Mutating a minibinder against a bacterial monooxygenase

The target was an antibiotic biosynthesis monooxygenase from Alphaproteobacteria.

Target sequence: MSGLVITVDFTIKPGCMSAFRQLMDANAIASCRDEPGCRRFDVLVPADDADRIFLYEIYDDRAAFEAHLKSPHFIRFDRDSADLVLDKRVAQFTLACEGSRT

Starting binder sequence: QDFGRHFIYQEYYLRAAEIIRERGILDASFEYRWRRRPDGSATFTLDLPGHPELAREIERLLDRLFEEYRRRRERLARAR

Computed backbone of the complex, before any changes:
Amino acid sequence: MSGLVITVDFTIKPGCMSAFRQLMDANAIASCRDEPGCRRFDVLVPADDADRIFLYEIYDDRAAFEAHLKSPHFIRFDRDSADLVLDKRVAQFTLACEGSRT
Amino acid sequence: QDFGRHFIYQEYYLRAAEIIRERGILDASFEYRWRRRPDGSATFTLDLPGHPELAREIERLLDRLFEEYRRRRERLARAR
């Protein structure tokens, strides 16, 4: 039932989105594959802004998110993408209800 | 020379979350923002609903830690 939701809103340097997406997509795939505590990691593309990316992430709890921040794939992503990013806004929420479709 | 930037972000988040937890704000929603300035420097800001004075306190502490981290990194780079 409970969970920790992380949202991230990136503004990327013009011309750098393709390079950023290669790094981010690899990070998203590795997060769900290699982290037992990562429930979801979606990379969202805003319809009207070519330089923005939004992340929707769900972790079991704060410890799981902290494990994500210490993972090799996150550290690699963070290091390699640092010069591509102009703005990064991170928000944290408690997951109160998850509307599953199964 | 950018070796420290990715560690700075990780350190900022972990330190902010730790302080918020120590103050008993266990399920708080909060937002923080990293922004590159035109001069190449970066800023960290925190929005913590219901606790604006704590948010400013955390920002001041993290600004100090960022400066100490930068100075340490510069010393290590000169030693190489």

All structures and binding outcomes here came from predictions, not measurements.

The first mutant carried Y32F. The binder's Tyr32, in its first strand, lay against target Val90 and shared a backbone hydrogen bond with it. Computed binding was essentially unchanged, and the parent sequence was kept. Phe32 held the backbone bond without the packing, while binder Gln10 met target Phe74. The tyrosine hydroxyl appeared dispensable.

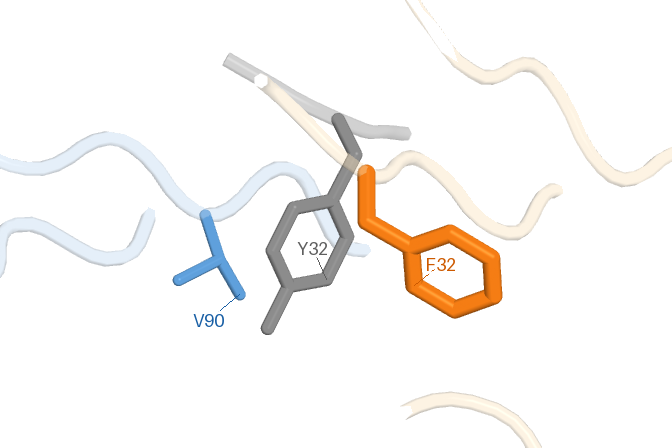
Y32F beside target Val90, with the old side chain gray, the new one orange and the target blue. Dashes in these pictures mark polar contacts in a single prediction; the text goes by what most predictions agree on, which may be fewer bonds.

Y32L replaced the same tyrosine at target Val90 with a smaller, branched side chain. Predicted affinity rose, and this became the parent sequence. Leu32 kept the backbone bond, and binder Gln10 and Tyr13 reached target Phe74 and Val90, respectively. Only the Tyr13 contact had not also appeared with phenylalanine, so leucine may have left the binder's first helix more room to settle.

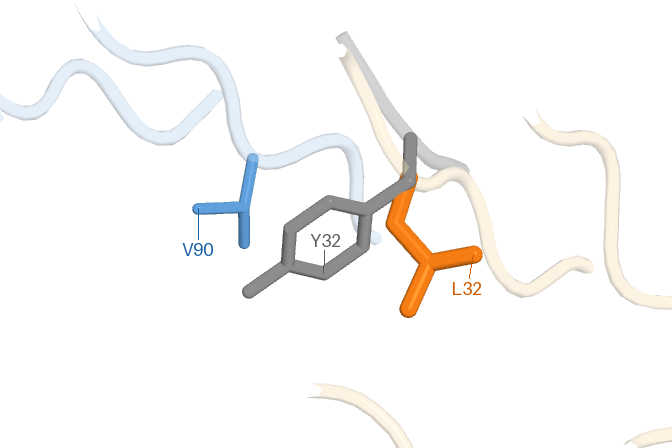
Y32L beside target Val90.

Y9F altered that helix, where Tyr9 rested on target Lys88 and Val90 and hydrogen-bonded through its backbone to Asp78. Computed binding went up, and the mutation was carried forward. Phe9 made the same contacts. Binder Gln10 added a backbone bond to target Asp78, while binder Glu31 lost its salt bridge to target Arg89. Burying a hydroxyl without a partner is costly, which may explain the preference for a plain ring.

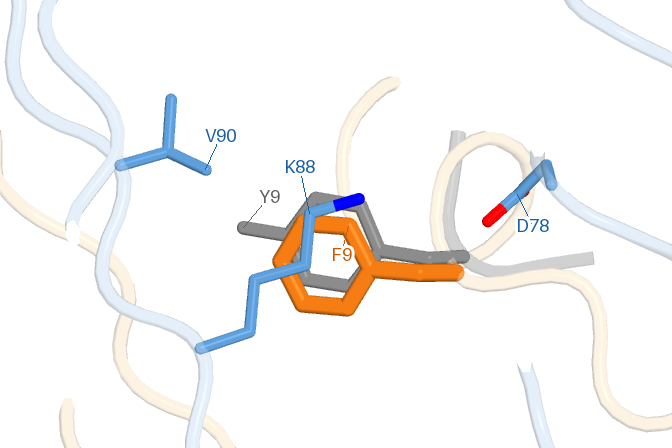
Y9F with target Asp78, Lys88 and Val90.

The next mutant combined F9Y and E31D. Binder Phe9 touched target Asp78, Lys88 and Val90, and the strand's Glu31 lay against target Arg89 and Ala91. The pair was predicted to be damaging and was dropped. Tyr9 retained the contacts of Phe9, and Asp31 formed a salt bridge with target Arg89. That bridge probably could not offset the return of the less favorable tyrosine.

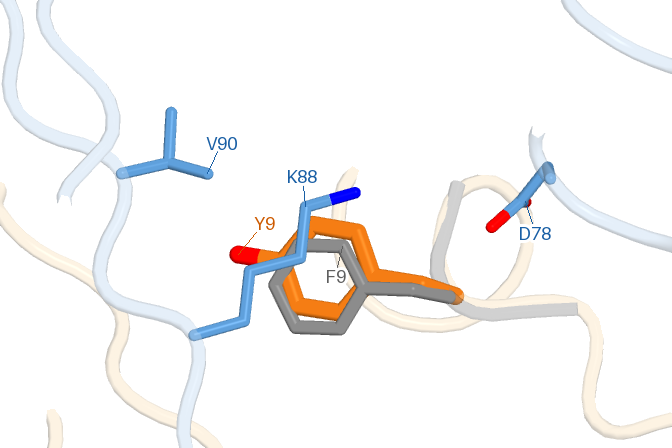
F9Y with target Asp78, Lys88 and Val90.

F9V and R35Y replaced the ring on target Lys88 and Val90 and a strand arginine that leaned on target Asp87. Predicted affinity fell, leaving the parent sequence in place. Tyr35 still touched Asp87, but Val9 reached only Lys88. Valine may have been too short for the site, although the two effects were not separated.

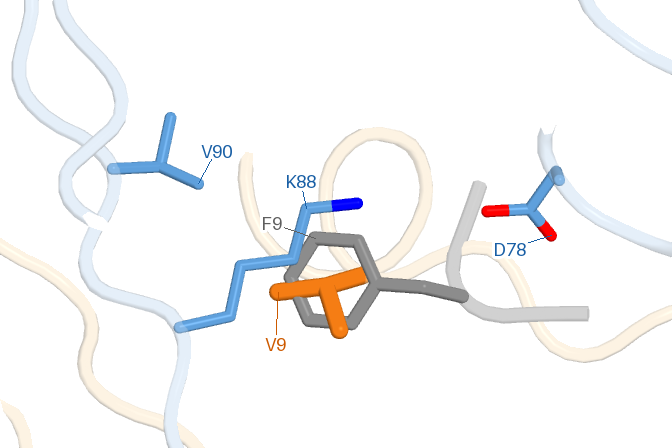
F9V with target Asp78, Lys88 and Val90.

F9E put a negative charge where the binder's ring met target Asp78, Lys88 and Val90. Computed binding went down, so Phe9 stayed. Glu9 lost the packing and the backbone bond, and sat near the acidic Asp78 without bridging to Lys88. Repulsion and the loss of nonpolar surface probably both contributed.

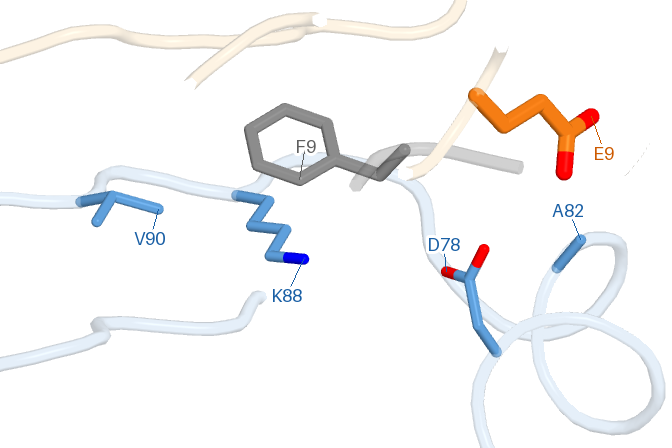
F9E with target Asp78, Ala82, Lys88 and Val90.

H6D and Q10M were made together. His6, in the binder's opening loop, lay on target Arg79. The helical Gln10 touched target Leu69 and Phe74 and formed hydrogen bonds with Asp78 and the Leu69 backbone. This mutant had lower predicted affinity and was set aside. Asp6 found no lasting partner, despite a charge complementary to Arg79. Met10 contacted target Leu69, Phe74 and Val90 but lacked the hydrogen bonds. Either loss could have mattered.

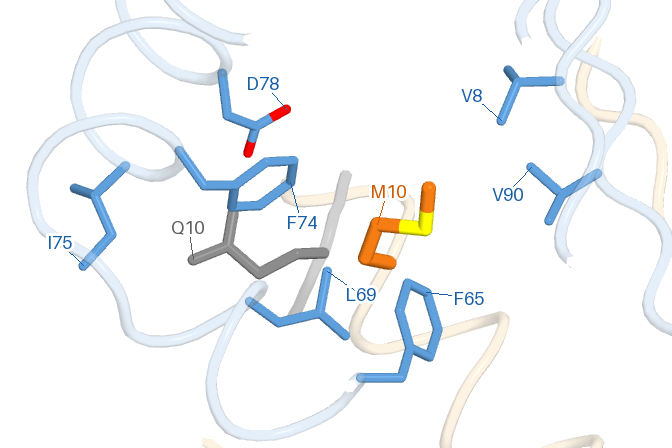
Q10M with surrounding target residues, including Leu69, Phe74, Asp78 and Val90.

E31Y placed an aromatic ring on the binder's strand, where glutamate had lain across target Arg89 and Ala91. Predicted affinity fell sharply, and the mutation was discarded. Tyr31 held only Ala91, and binder Tyr13 came away from target Leu69. An acid may suit the surroundings of Arg89 better than a bulky neutral ring, but the contacts did not explain so large a drop.

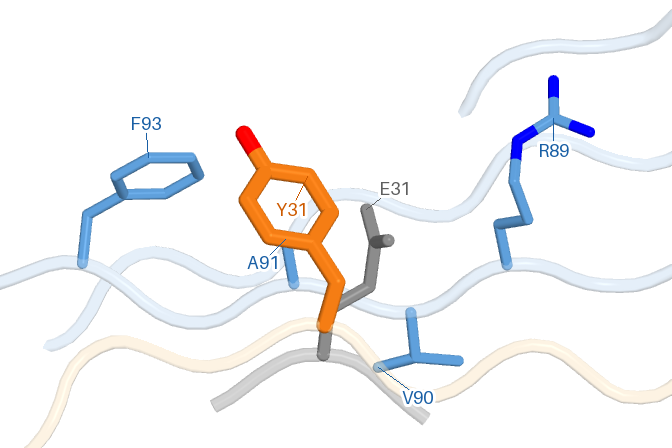
E31Y with target Arg89, Val90, Ala91 and Phe93.

Another mutant paired A28F with E31D. Ala28, in the loop before the binder's strand, only grazed target Arg62 and Gln92, while binder Glu31 touched target Arg89 and Ala91. The combination was predicted to be advantageous and became the parent sequence. Phe28 lay against Arg62 and bonded to it through its own backbone. Asp31 kept Ala91 and hydrogen-bonded to the Gln92 backbone. Aromatic rings pair well with arginine's flat, charged end, but neither mutation could be credited alone.

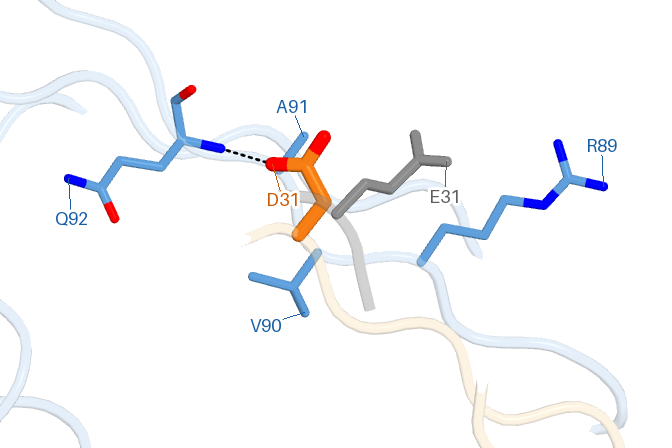
E31D with target Arg89, Val90, Ala91 and Gln92.

F28S and W34F changed the binder's ring on target Arg62 and a strand tryptophan that covered target Val85 and paired with the Lys88 backbone. Computed binding went down, and neither was kept. Both new residues preserved the backbone bonds but lost the side-chain packing. This suggested that a large ring mattered at one or both sites.

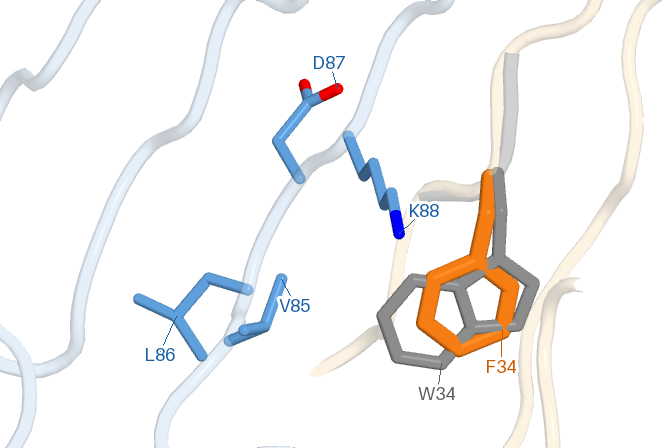
W34F with target Val85, Leu86, Asp87 and Lys88.

L32D introduced an acid where binder Leu32 paired with the backbone of target Val90. It was predicted to be damaging, so leucine remained. Asp32 kept the pairing and even touched Val90, while binder Tyr13 lost its contact with that valine. Stripping water from a charge beside a hydrophobic residue was the likely cost.

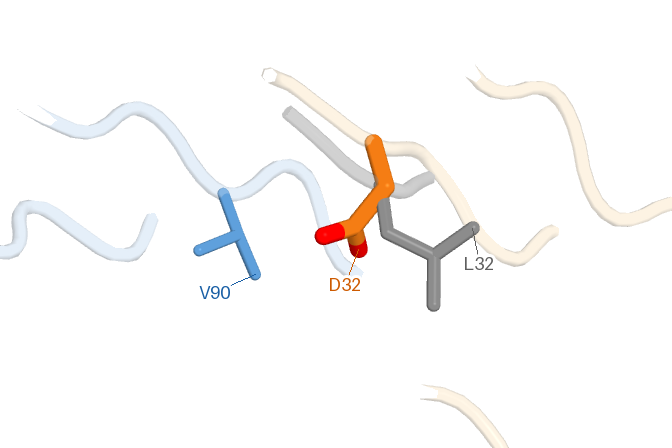
L32D beside target Val90.

R33A shortened a strand arginine that formed a salt bridge with target Asp87 and lay against the similarly positive Arg89. Predicted affinity fell, and the parent sequence stood. Ala33 still touched Arg89, but the bridge was gone. The attraction to Asp87 had apparently outweighed any repulsion between the arginines.

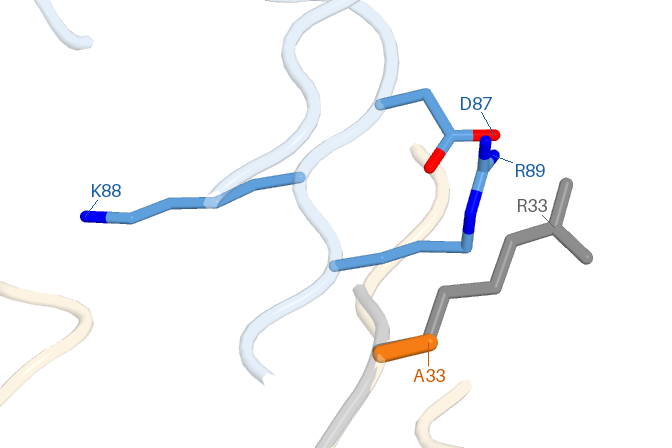
R33A with target Asp87, Lys88 and Arg89.

Q10G was combined with L32F. Binder Gln10 rested on target Leu69, Phe74 and Asp78, with a backbone bond to Asp78, and binder Leu32 paired with target Val90. Computed binding went up, and both mutations entered the parent sequence. Gly10 and Phe32 made only the backbone bonds. Binder Ile8 gained contact with target Arg79, while binder Tyr13 left Val90 and binder Phe28 lost its bond to target Arg62. These changes did not readily explain the gain. Glycine usually destabilizes helices, but here it may have eased crowding as position 32 grew.

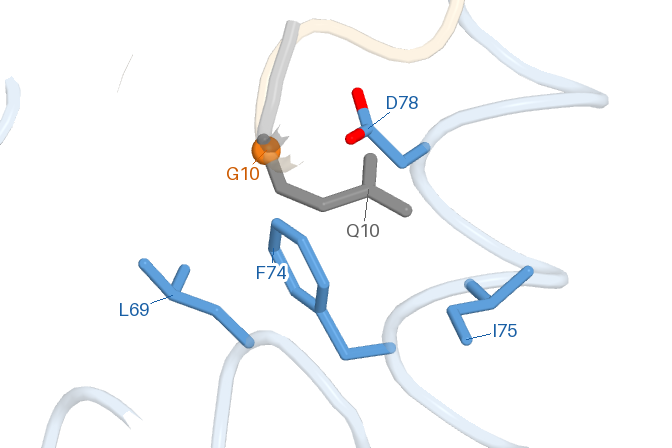
Q10G with target Leu69, Phe74, Ile75 and Asp78.

G10M and R73Y came next. The backbone of binder Gly10 bonded to target Asp78, and Arg73, in the binder's second helix, formed a salt bridge with target Asp83. Computed binding went down steeply, and the pair was rejected. Met10 exchanged the backbone bond for contact with target Leu69 and Phe74, while Tyr73 had no stable partner on the target. Both methionine mutants had lost the Asp78 bond, but the broken salt bridge could equally have been responsible here.

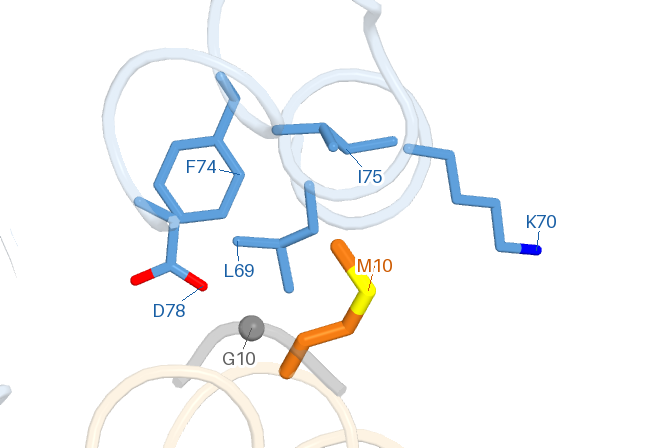
G10M with target Leu69, Lys70, Phe74, Ile75 and Asp78.

Y13M and F28Q replaced two binder rings. The helical Tyr13 lay on target Phe65 and Leu69 and hydrogen-bonded to Arg62, which binder Phe28 also covered. Predicted affinity fell, so both rings stayed. Met13 kept the hydrophobic contacts and added target Val90, but lacked the hydrogen bond, and Gln28 hardly reached Arg62. A looser hold on that arginine was a plausible cause.

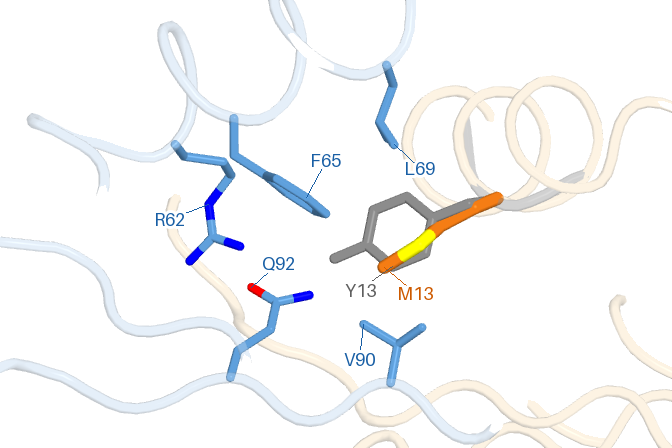
Y13M with target Arg62, Phe65, Leu69, Val90 and Gln92.

F9Y was then paired with S29F. Binder Phe9 contacted target Asp78, Lys88 and Val90, and the loop's Ser29 touched target Gln92. The mutant was predicted to be damaging and was not adopted. Tyr9 kept the existing contacts, and Phe29 spread over target Leu4, Gln92, Phe93 and Thr94, but binder Asp31 lost its bond to Gln92. The restored hydroxyl was a likely contributor, leaving the effect of Phe29 uncertain.

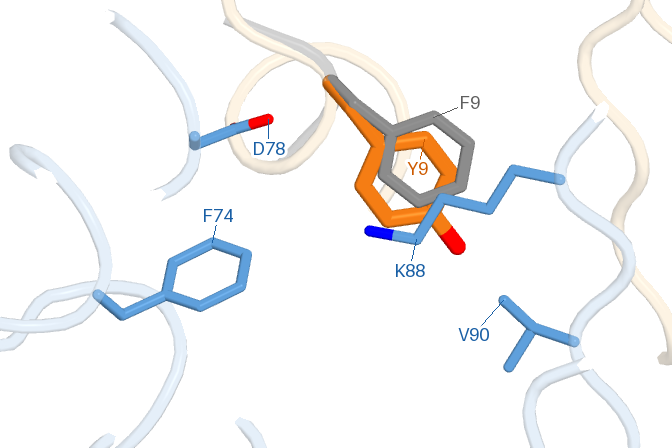
F9Y with target Phe74, Asp78, Lys88 and Val90.

The best design overall differed from the start by Y9F, Q10G, A28F, E31D and Y32F. Its predicted affinity was far higher, and its interface was modelled with confidence.

Final binder sequence: QDFGRHFIFGEYYLRAAEIIRERGILDFSFDFRWRRRPDGSATFTLDLPGHPELAREIERLLDRLFEEYRRRRERLARAR

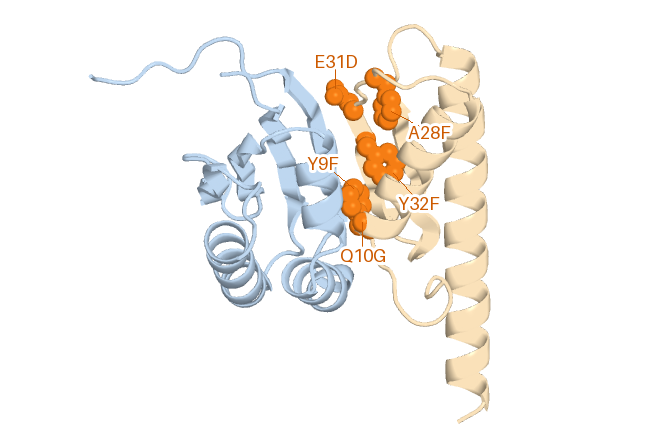
The final complex, with the target pale blue, the binder pale orange and the side chains that differ from the start as orange spheres.

Taken together, the predictions favored a binder strand whose backbone at positions 32, 34 and 36 paired with target Val90, Lys88 and Leu86. Along it, they favored an acid at 31, an uncharged, hydrophobic residue at 32 and an arginine at 33 facing target Asp87. On the helix, the clearest preference was phenylalanine at 9, against target Lys88 and Val90.

Paired mutations gave less certain support to glycine at 10 near target Asp78, tyrosine at 13 on target Phe65 and Leu69, phenylalanine at 28 on target Arg62, tryptophan at 34 on target Val85 and arginine at 73 opposite target Asp83. The predictions argued against acids at binder positions 9 and 32, tyrosine at 9 or 31, and giving up the salt bridge at 33.